User: The target is a ketosteroid isomerase homolog from Cytophagales.

Target sequence: MTLYRYLAFFVFCFFFVSCQSSVDEQKEIEIIKQTIADQQVAWNNFDIPAFMKAYWQSSDMSFVSKSGVVKGWDGMKERYEKNYPNQEAMGKLTFDLKEVKLTDANSAMVIGSWNLLRPEMGDIGGYFTLVLQKINGEWKIISDHTS

Starting minibinder: SELEESMESIVEQYADELRLFDINAALYIRVTIEDFIEEYRRIVEGGGSEEELIELIIEIEIFKILVRIMEAMRRRLYPSYLDAVEYLERLRQQ

Modelled complex:
């Protein structure tokens, strides 16, 4: 009798701890997905300032591309403005997220691909890996490796 | 919006878990209290020993601890639900 009571209690605890952890993770993953979707919307409205809001506004933020390594939010913004100086160059962005996962409660990794549809200049695309951190309650990209 | 729909689903998941938590916790507590009452009657009315009564008292004290653990688990689950509800409400106001 006593054994049944303790067994039932431990099963109860395990089930609800596991369920809560799963729902908490699902919530954060959806928020991260939306952060990246908002970037796509901002780019397609040709709004680089709005696109840059997903990035950690810090000199410690890292951006790596085929053009090299840029440290800091300001440097990254300059790189985008130089490489995409007009609407024709910016094109229409489409993201395809391949993996979105939490590495801990406040850290995440995203792997995906991007494509720019550019009727006059020709389409370009590639893959990216993003490292995100929850800073002041908001998910921010702290490292972006785009090829 | 797609995020609004996703967050509605997540809010519903939290709400369902809270409901299931409360139903199962209440059932566990009710059944356990009924068991204690029956055991007490068996010991007192059936000529049980002092050692049996002491053991029952110990089991009751352990049960009180288990209930406090259930309360602590609920306190962790409920803030997460409220956070999700608040986030959904902000989305609906945009």
């Amino acid at each position: 009798m006593t054994l049944y009571r303790y067994l039932a209690f431990f099963v109860f605890c395990f089930f609800f701890v596991s369920c809560q952890s799963s729902v908490d993770e699902q919530k954060e993953i959806e928020i991260i997905k939306q952060t990246i979707a908002d970037q796509q919307v901002a780019w397609n409205n040709f709004d680089i300032p709005a696109f840059m809001k997903a990035y950690w506004q810090s000199s410690d933020m890292s951006f790596v591309s085929k053009s090299g390594v840029v440290k800091g939010w300001d440097g990254m913004k300059e790189r985008y403005e130089k490489n995409y100086p007009n609407q024709e160059a910016m094109g229409k962005l489409t993201f395809d997220l391949k993996e979105v996962k939490l590495t801990d409660a406040n850290s995440a990794m995203v792997i995906g691909s991007w494509n720019l549809l550019r009727p006059e200049m020709g389409d370009i695309g590639g893959y990216f890996t993003l490292v995100l951190q929850k800073i002041n309650g908001e998910w921010k990209i702290i490292s972006d490796h785009t090829s | 919006s797609e995020l609004e729909e996703s967050m509605e689903s997540i809010v519903e998941q939290y709400a369902d878990e809270l409901r299931l938590f409360d139903i199962n916790a209440a059932l566990y507590i009710r059944v356990t209290i009924e068991d204690f009452i029956e055991e007490y009657r068996r010991i007192v009315e059936g000529g049980g020993s002092e050692e049996e009564l002491i053991e029952l008292i110990i089991e009751i004290e352990i049960f009180k601890i288990l209930v406090r653990i259930m309360e602590a688990m609920r306190r962790r689950l409920y803030p997460s639900y409220l956070d999700a509800v608040e986030y959904l409400e902000r989305l609906r106001q945009q």

Model: All structures and outcomes here are computed predictions, untested by experiment.

User: I'm tempted to drop the mutant with binder substitutions L20->V and F21->V. Would I miss a better binder?

Model: No, drop it; predicted binding falls sharply. In the binder's first helix, L20 rests against target F16, and F21 against target F12 and F16. The mutant has no reliable placement. Valines may be too short to cover these rings, though either substitution could be responsible.

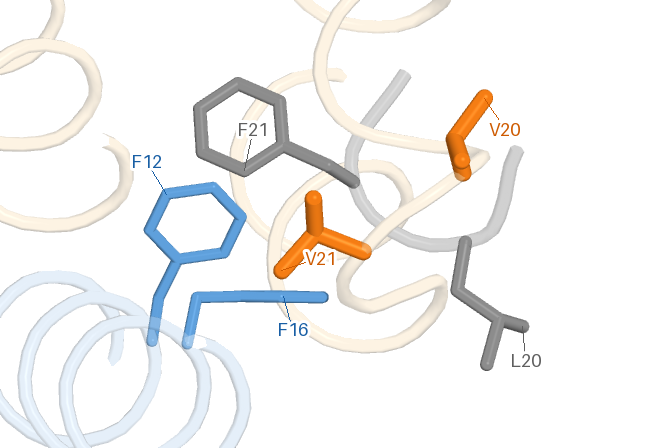
L20->V and F21->V overlaid on the parent's pose near target F12 and F16, with old side chains gray, new ones orange and target residues blue. Each close-up shows one of several predicted models, with close polar atoms joined by dashes; a bond that most other predictions lack is treated as absent in the text.

User: Would E17->R with Y87->A outcompete the parent?

Model: No, it is predicted to lose badly. Binder E17 lies against target C19, and Y87, in the second helix, against target I31. No dependable complex emerges, so the effects of reversing one charge and removing a ring cannot be separated.

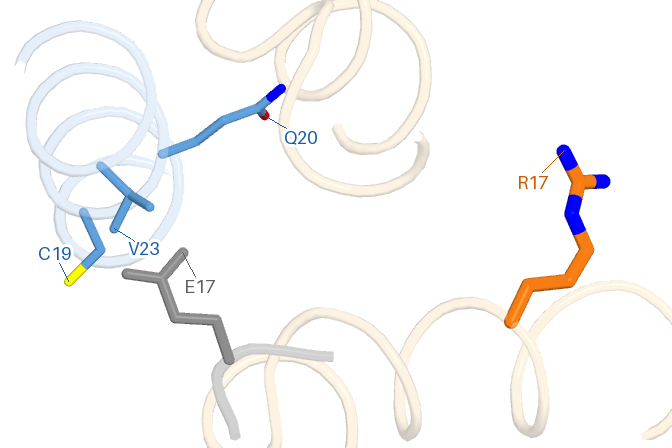
E17->R overlaid on the parent's pose near target C19, Q20 and V23.

User: Is the interaction likely to be reinforced by N24->L?

Model: Yes, the prediction improves greatly, and this mutant becomes the parent. Binder N24 touches target F12, whereas leucine reaches both F12 and F16. A hydrocarbon side chain probably suits this aromatic patch better than an amide, which is costly to bury without hydrogen-bond partners.

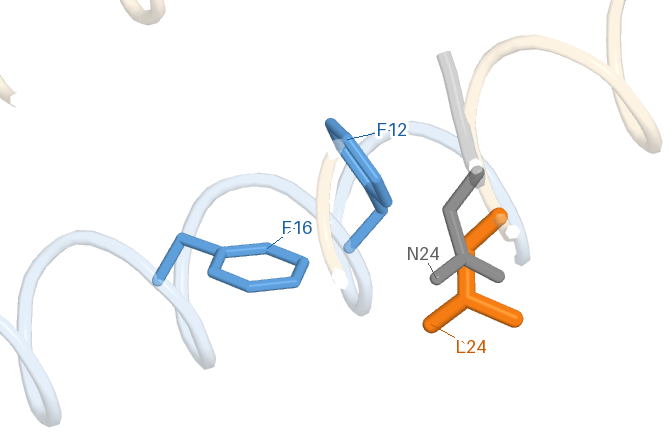
N24->L beside target F12 and F16.

User: Is the mutant with L3->P and A25->M predicted to bind more strongly?

Model: Yes, it appears to, and both substitutions carry forward. Binder L3 contacts target E30 and Q34, while proline only grazes Q34. Methionine keeps A25's contact with target F12, offering a longer nonpolar side chain. Elsewhere, binder Y28 picks up target A8, and binder Y87 and L91 reach target Q34. Neither substitution can be credited alone.

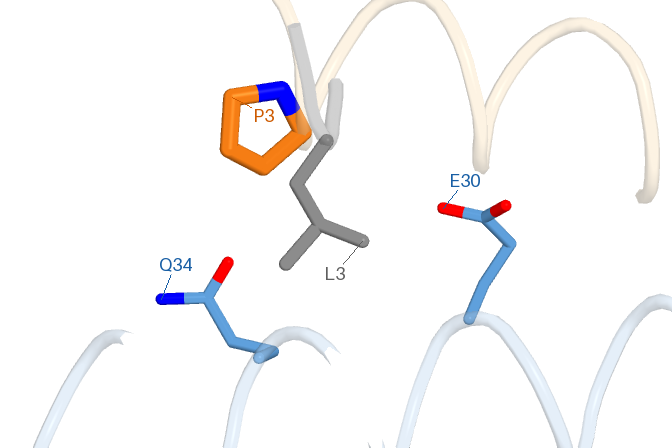
L3->P near target E30 and Q34.

User: If I drop E17->L from the panel, do I miss a better binder?

Model: Yes, keep it; predicted binding improves, making it the new parent. Binder E17 sits against target F16 and C19 and hydrogen-bonds to the backbone of target Q20. Leucine gives up that bond but holds the other contacts. Removing a charge from these greasy surroundings seems to outweigh the loss.

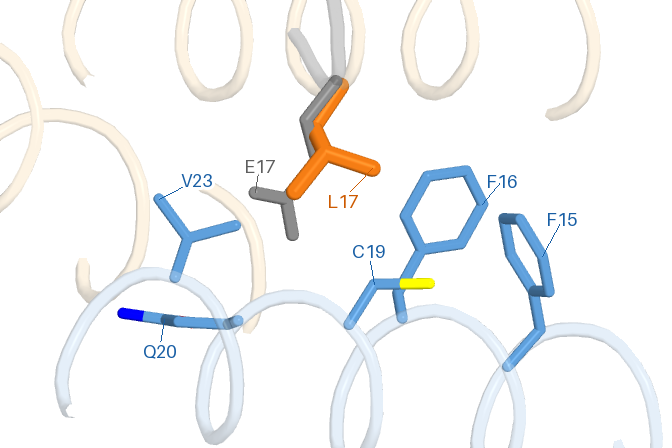
E17->L among target F15, F16, C19, Q20 and V23.

User: Would F21->H with L66->Q beat the parent for the target?

Model: Plausibly not; they look evenly matched in the model, so the parent stays. Histidine still meets target F12 and F16, perhaps because it remains a flat ring. In the second helix, glutamine keeps L66's contact with target F9 but loses Y6. Binder M73 gains target F16, while binder M25 and Y28 lose target F12 and A8, respectively.

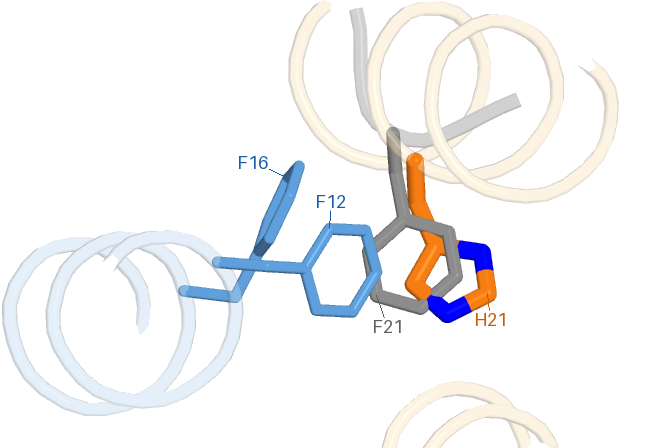
F21->H beside target F12 and F16.

User: Is L20->I likely to strengthen the interaction?

Model: No, predicted binding is left much as it is, and leucine stays. Binder L20 touches target F15 and F16; isoleucine touches only F16. An equally large hydrophobic residue apparently suffices, even without F15.

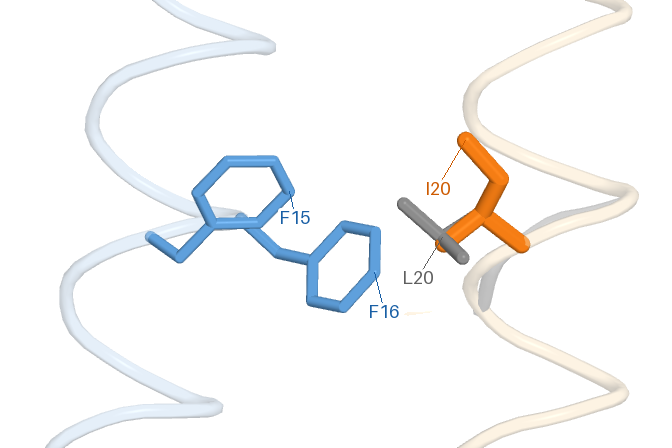
L20->I beside target F15 and F16.

User: Does the mutant with I10->Y and L77->Q look like a tighter binder?

Model: No, its predicted binding is far weaker. Binder I10 nestles among target Q26, K27 and E30, and L77, in the second helix, lies against target Q20. The mutant's position is too uncertain to read contacts from. Tyrosine might crowd its site, or glutamine might spoil a nonpolar contact.

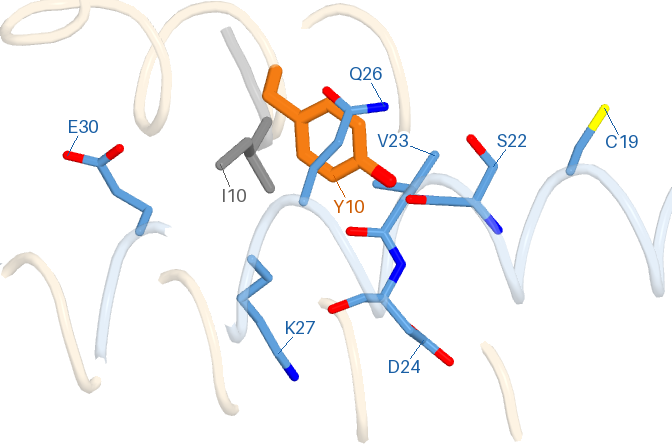
I10->Y overlaid on the parent's pose near target C19, S22, V23, D24, Q26, K27 and E30.

User: I'm inclined to skip S6->H. Would that cost me a better binder?

Model: No, it is predicted to bind about the same and is not adopted. Binder S6 already touches target E30, and histidine adds a hydrogen bond to it. That bond may largely replace one with water, bringing little net gain.

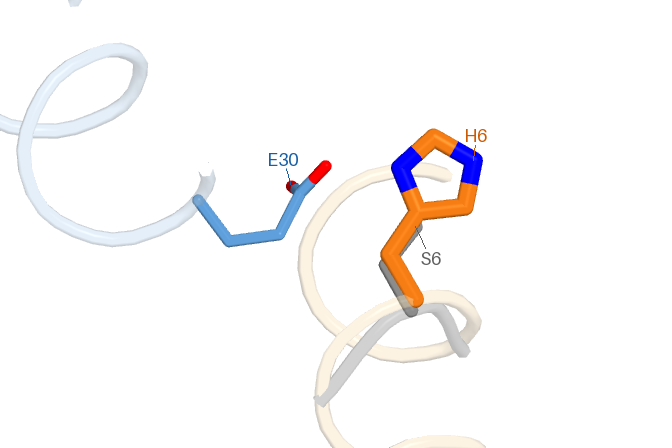
S6->H beside target E30.

User: Would E59->H outcompete the parent?

Model: Plausibly not; the predictions are level, so glutamate stays. Binder E59, in the second helix, hydrogen-bonds to target Y6. Histidine preserves that bond and also leans on target T2 and Y6. The extra contact brings no clear benefit, perhaps because it lies at the interface's edge.

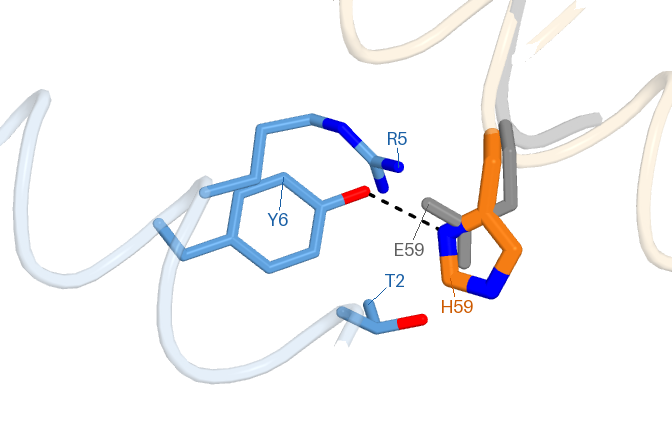
E59->H near target T2, R5 and Y6.

User: Is D83->P likely to reinforce the interaction?

Model: No, it is predicted to undermine it severely. Binder D83 only brushes target K27, yet the mutant has no convincing bound arrangement. The backbone is the likelier explanation: proline lacks an amide hydrogen and can kink the second helix. Binder P3 is probably tolerated because it sits at a helix's start.

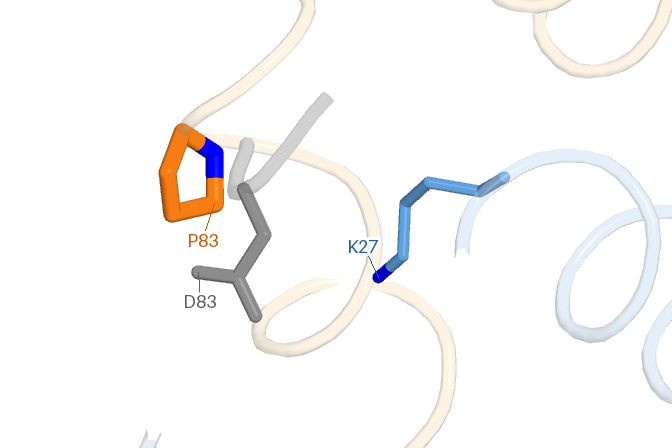
D83->P overlaid on the parent's pose near target K27.

User: Is F21->H with Y87->E predicted to bind more strongly?

Model: No, it appears comparable, and neither is kept. Histidine again contacts target F12 and F16. Glutamate retains Y87's contact with target I31 but loses Q34. Salt bridges form from binder D83 to target K27 and from binder R90 to target D38, while binder M25 and Y28 lose target F12 and F9, respectively. These shifts may roughly cancel.

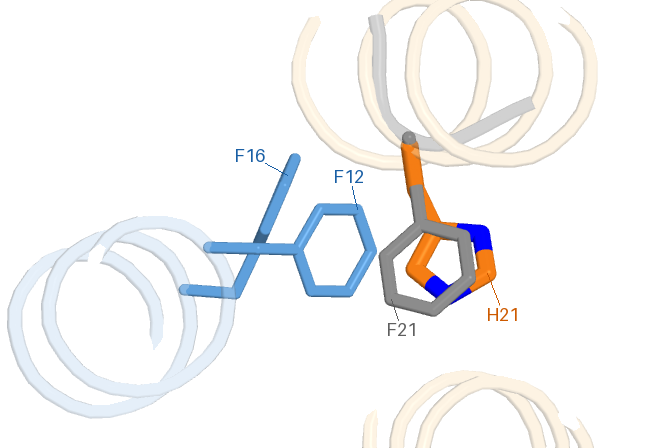
F21->H next to target F12 and F16.

User: Would leaving out E59->R mean missing a better binder?

Model: No, predicted binding is about the same, so the parent stands. Arginine loses the hydrogen bond to target Y6 and merely skims target M1 and Y6. Binder D83 pairs with target K27 but also nears the like-charged target E28. Binder M25, Y28 and T32 lose target F12, A8 and R5, respectively. With glutamate, histidine and arginine all comparable, charge at 59 seems to matter little.

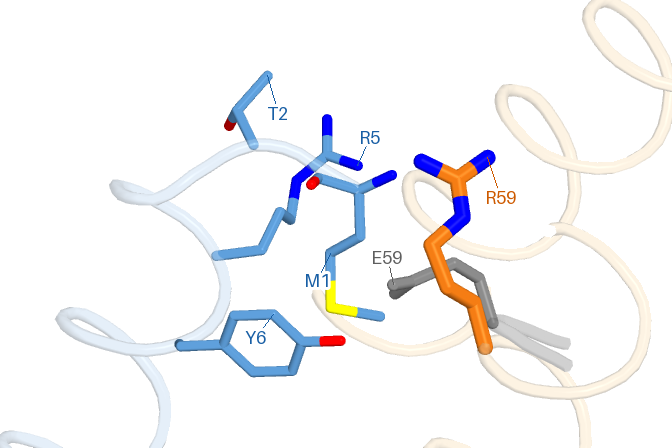
E59->R near target M1, T2, R5 and Y6.

User: Would L77->K win against the parent?

Model: No, it is predicted to lose by a wide margin. Binder L77 rests on target Q20, and with lysine no trustworthy complex forms. As the earlier mutant containing L77->Q also fares poorly, this position probably needs a nonpolar side chain, despite its polar partner.

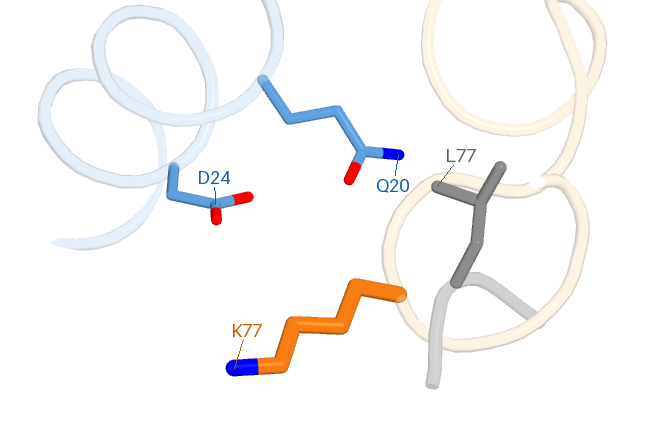
L77->K near target Q20 and D24.

User: Are Y14->K and L17->W together likely to reinforce the interaction?

Model: No, they are expected to weaken it greatly. Binder Y14 lies against target V23 and D24, hydrogen-bonding to both the side chain and backbone of D24. Binder L17 covers target F16 and C19. The mutant cannot be placed with confidence. Lysine may not reproduce tyrosine's fit, or tryptophan may be too bulky.

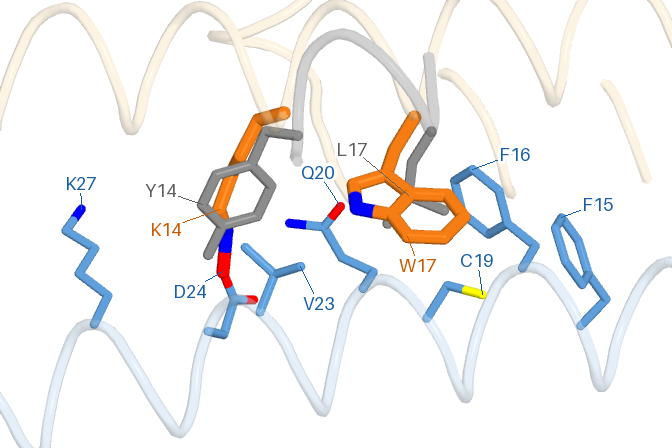
Y14->K and L17->W near target F15, F16, C19, Q20, V23, D24 and K27.

User: Is the mutant with Q13->L and L77->Q predicted to bind more tightly?

Model: No, it appears to bind far more weakly, with no reliable pose. Binder Q13 touches target V23 and hydrogen-bonds to target Q26, a bond leucine's side chain cannot make. However, every mutant replacing L77 with a polar residue fares this poorly, so L77->Q is a plausible cause and Q13->L remains unresolved.

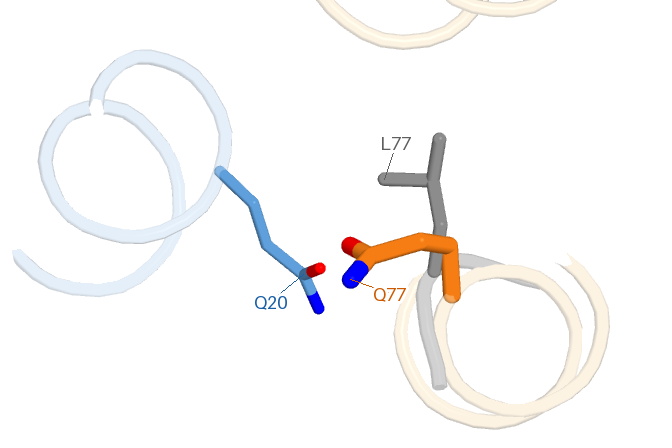
L77->Q overlaid on the parent's pose near target Q20.

User: I'm tempted to drop Y87->E on its own. Would I miss anything better?

Model: No, it is predicted to bind about the same, and tyrosine stays. Glutamate again holds target I31 and releases Q34. Binder R90 forms a salt bridge with target D38, and binder D35 touches target M1. The ring seems dispensable here, although these new contacts may be compensating.

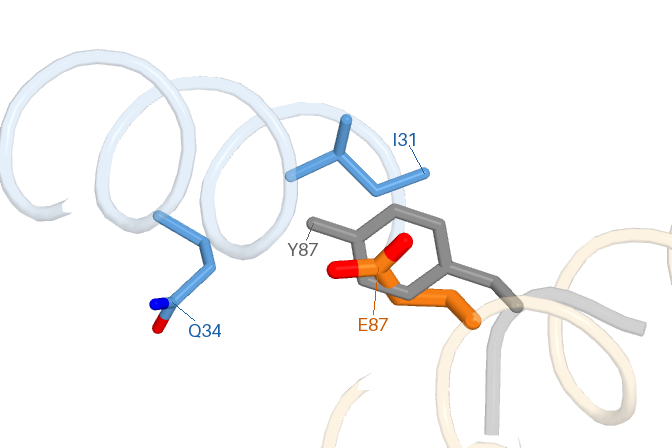
Y87->E beside target I31 and Q34.

User: Which design is best overall, and what does this target want?

Model: The best carries L3->P, E17->L, N24->L and A25->M. It has a confidently modelled interface and far better predicted binding than the start.

Final sequence: SEPEESMESIVEQYADLLRLFDILMALYIRVTIEDFIEEYRRIVEGGGSEEELIELIIEIEIFKILVRIMEAMRRRLYPSYLDAVEYLERLRQQ

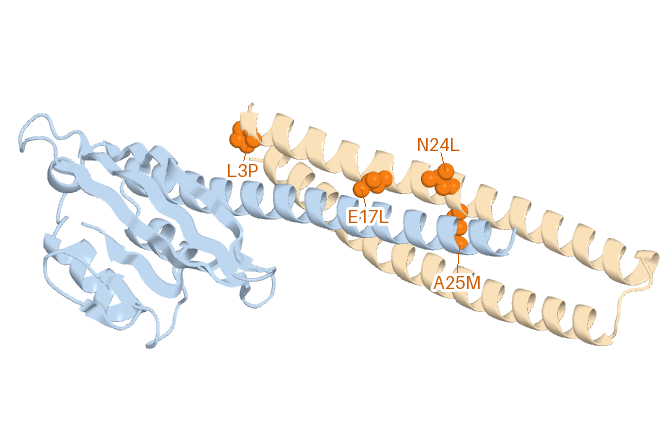
The final complex, with the target pale blue, the binder pale orange and side chains that differ from the start as orange spheres.

The predictions favor nonpolar coverage of the target's helical stretch around F9, F12 and F16. Leucines at binder 24 and 17 have the clearest support. Binder 20 accepts leucine or isoleucine, and 21 a phenylalanine or histidine ring. Binder M25, Y28, L66, I69 and M70 extend this cover.

Along the target's more polar stretch, the predictions favor keeping binder L77 against target Q20. Binder I10, Q13 and Y14 supply packing and hydrogen bonds around target V23 to E30, and are sensible to retain, though none is changed in isolation. Binder 6, 59 and 87 tolerate polar alternatives, but extra hydrogen bonds or salt bridges there bring no clear predicted gain.

The predictions argue against polar or charged residues at binder 77, proline within the second helix, and shrinking both 20 and 21 to valine. Arginine and tryptophan at binder 17 remain suspect, though each appears only alongside another substitution.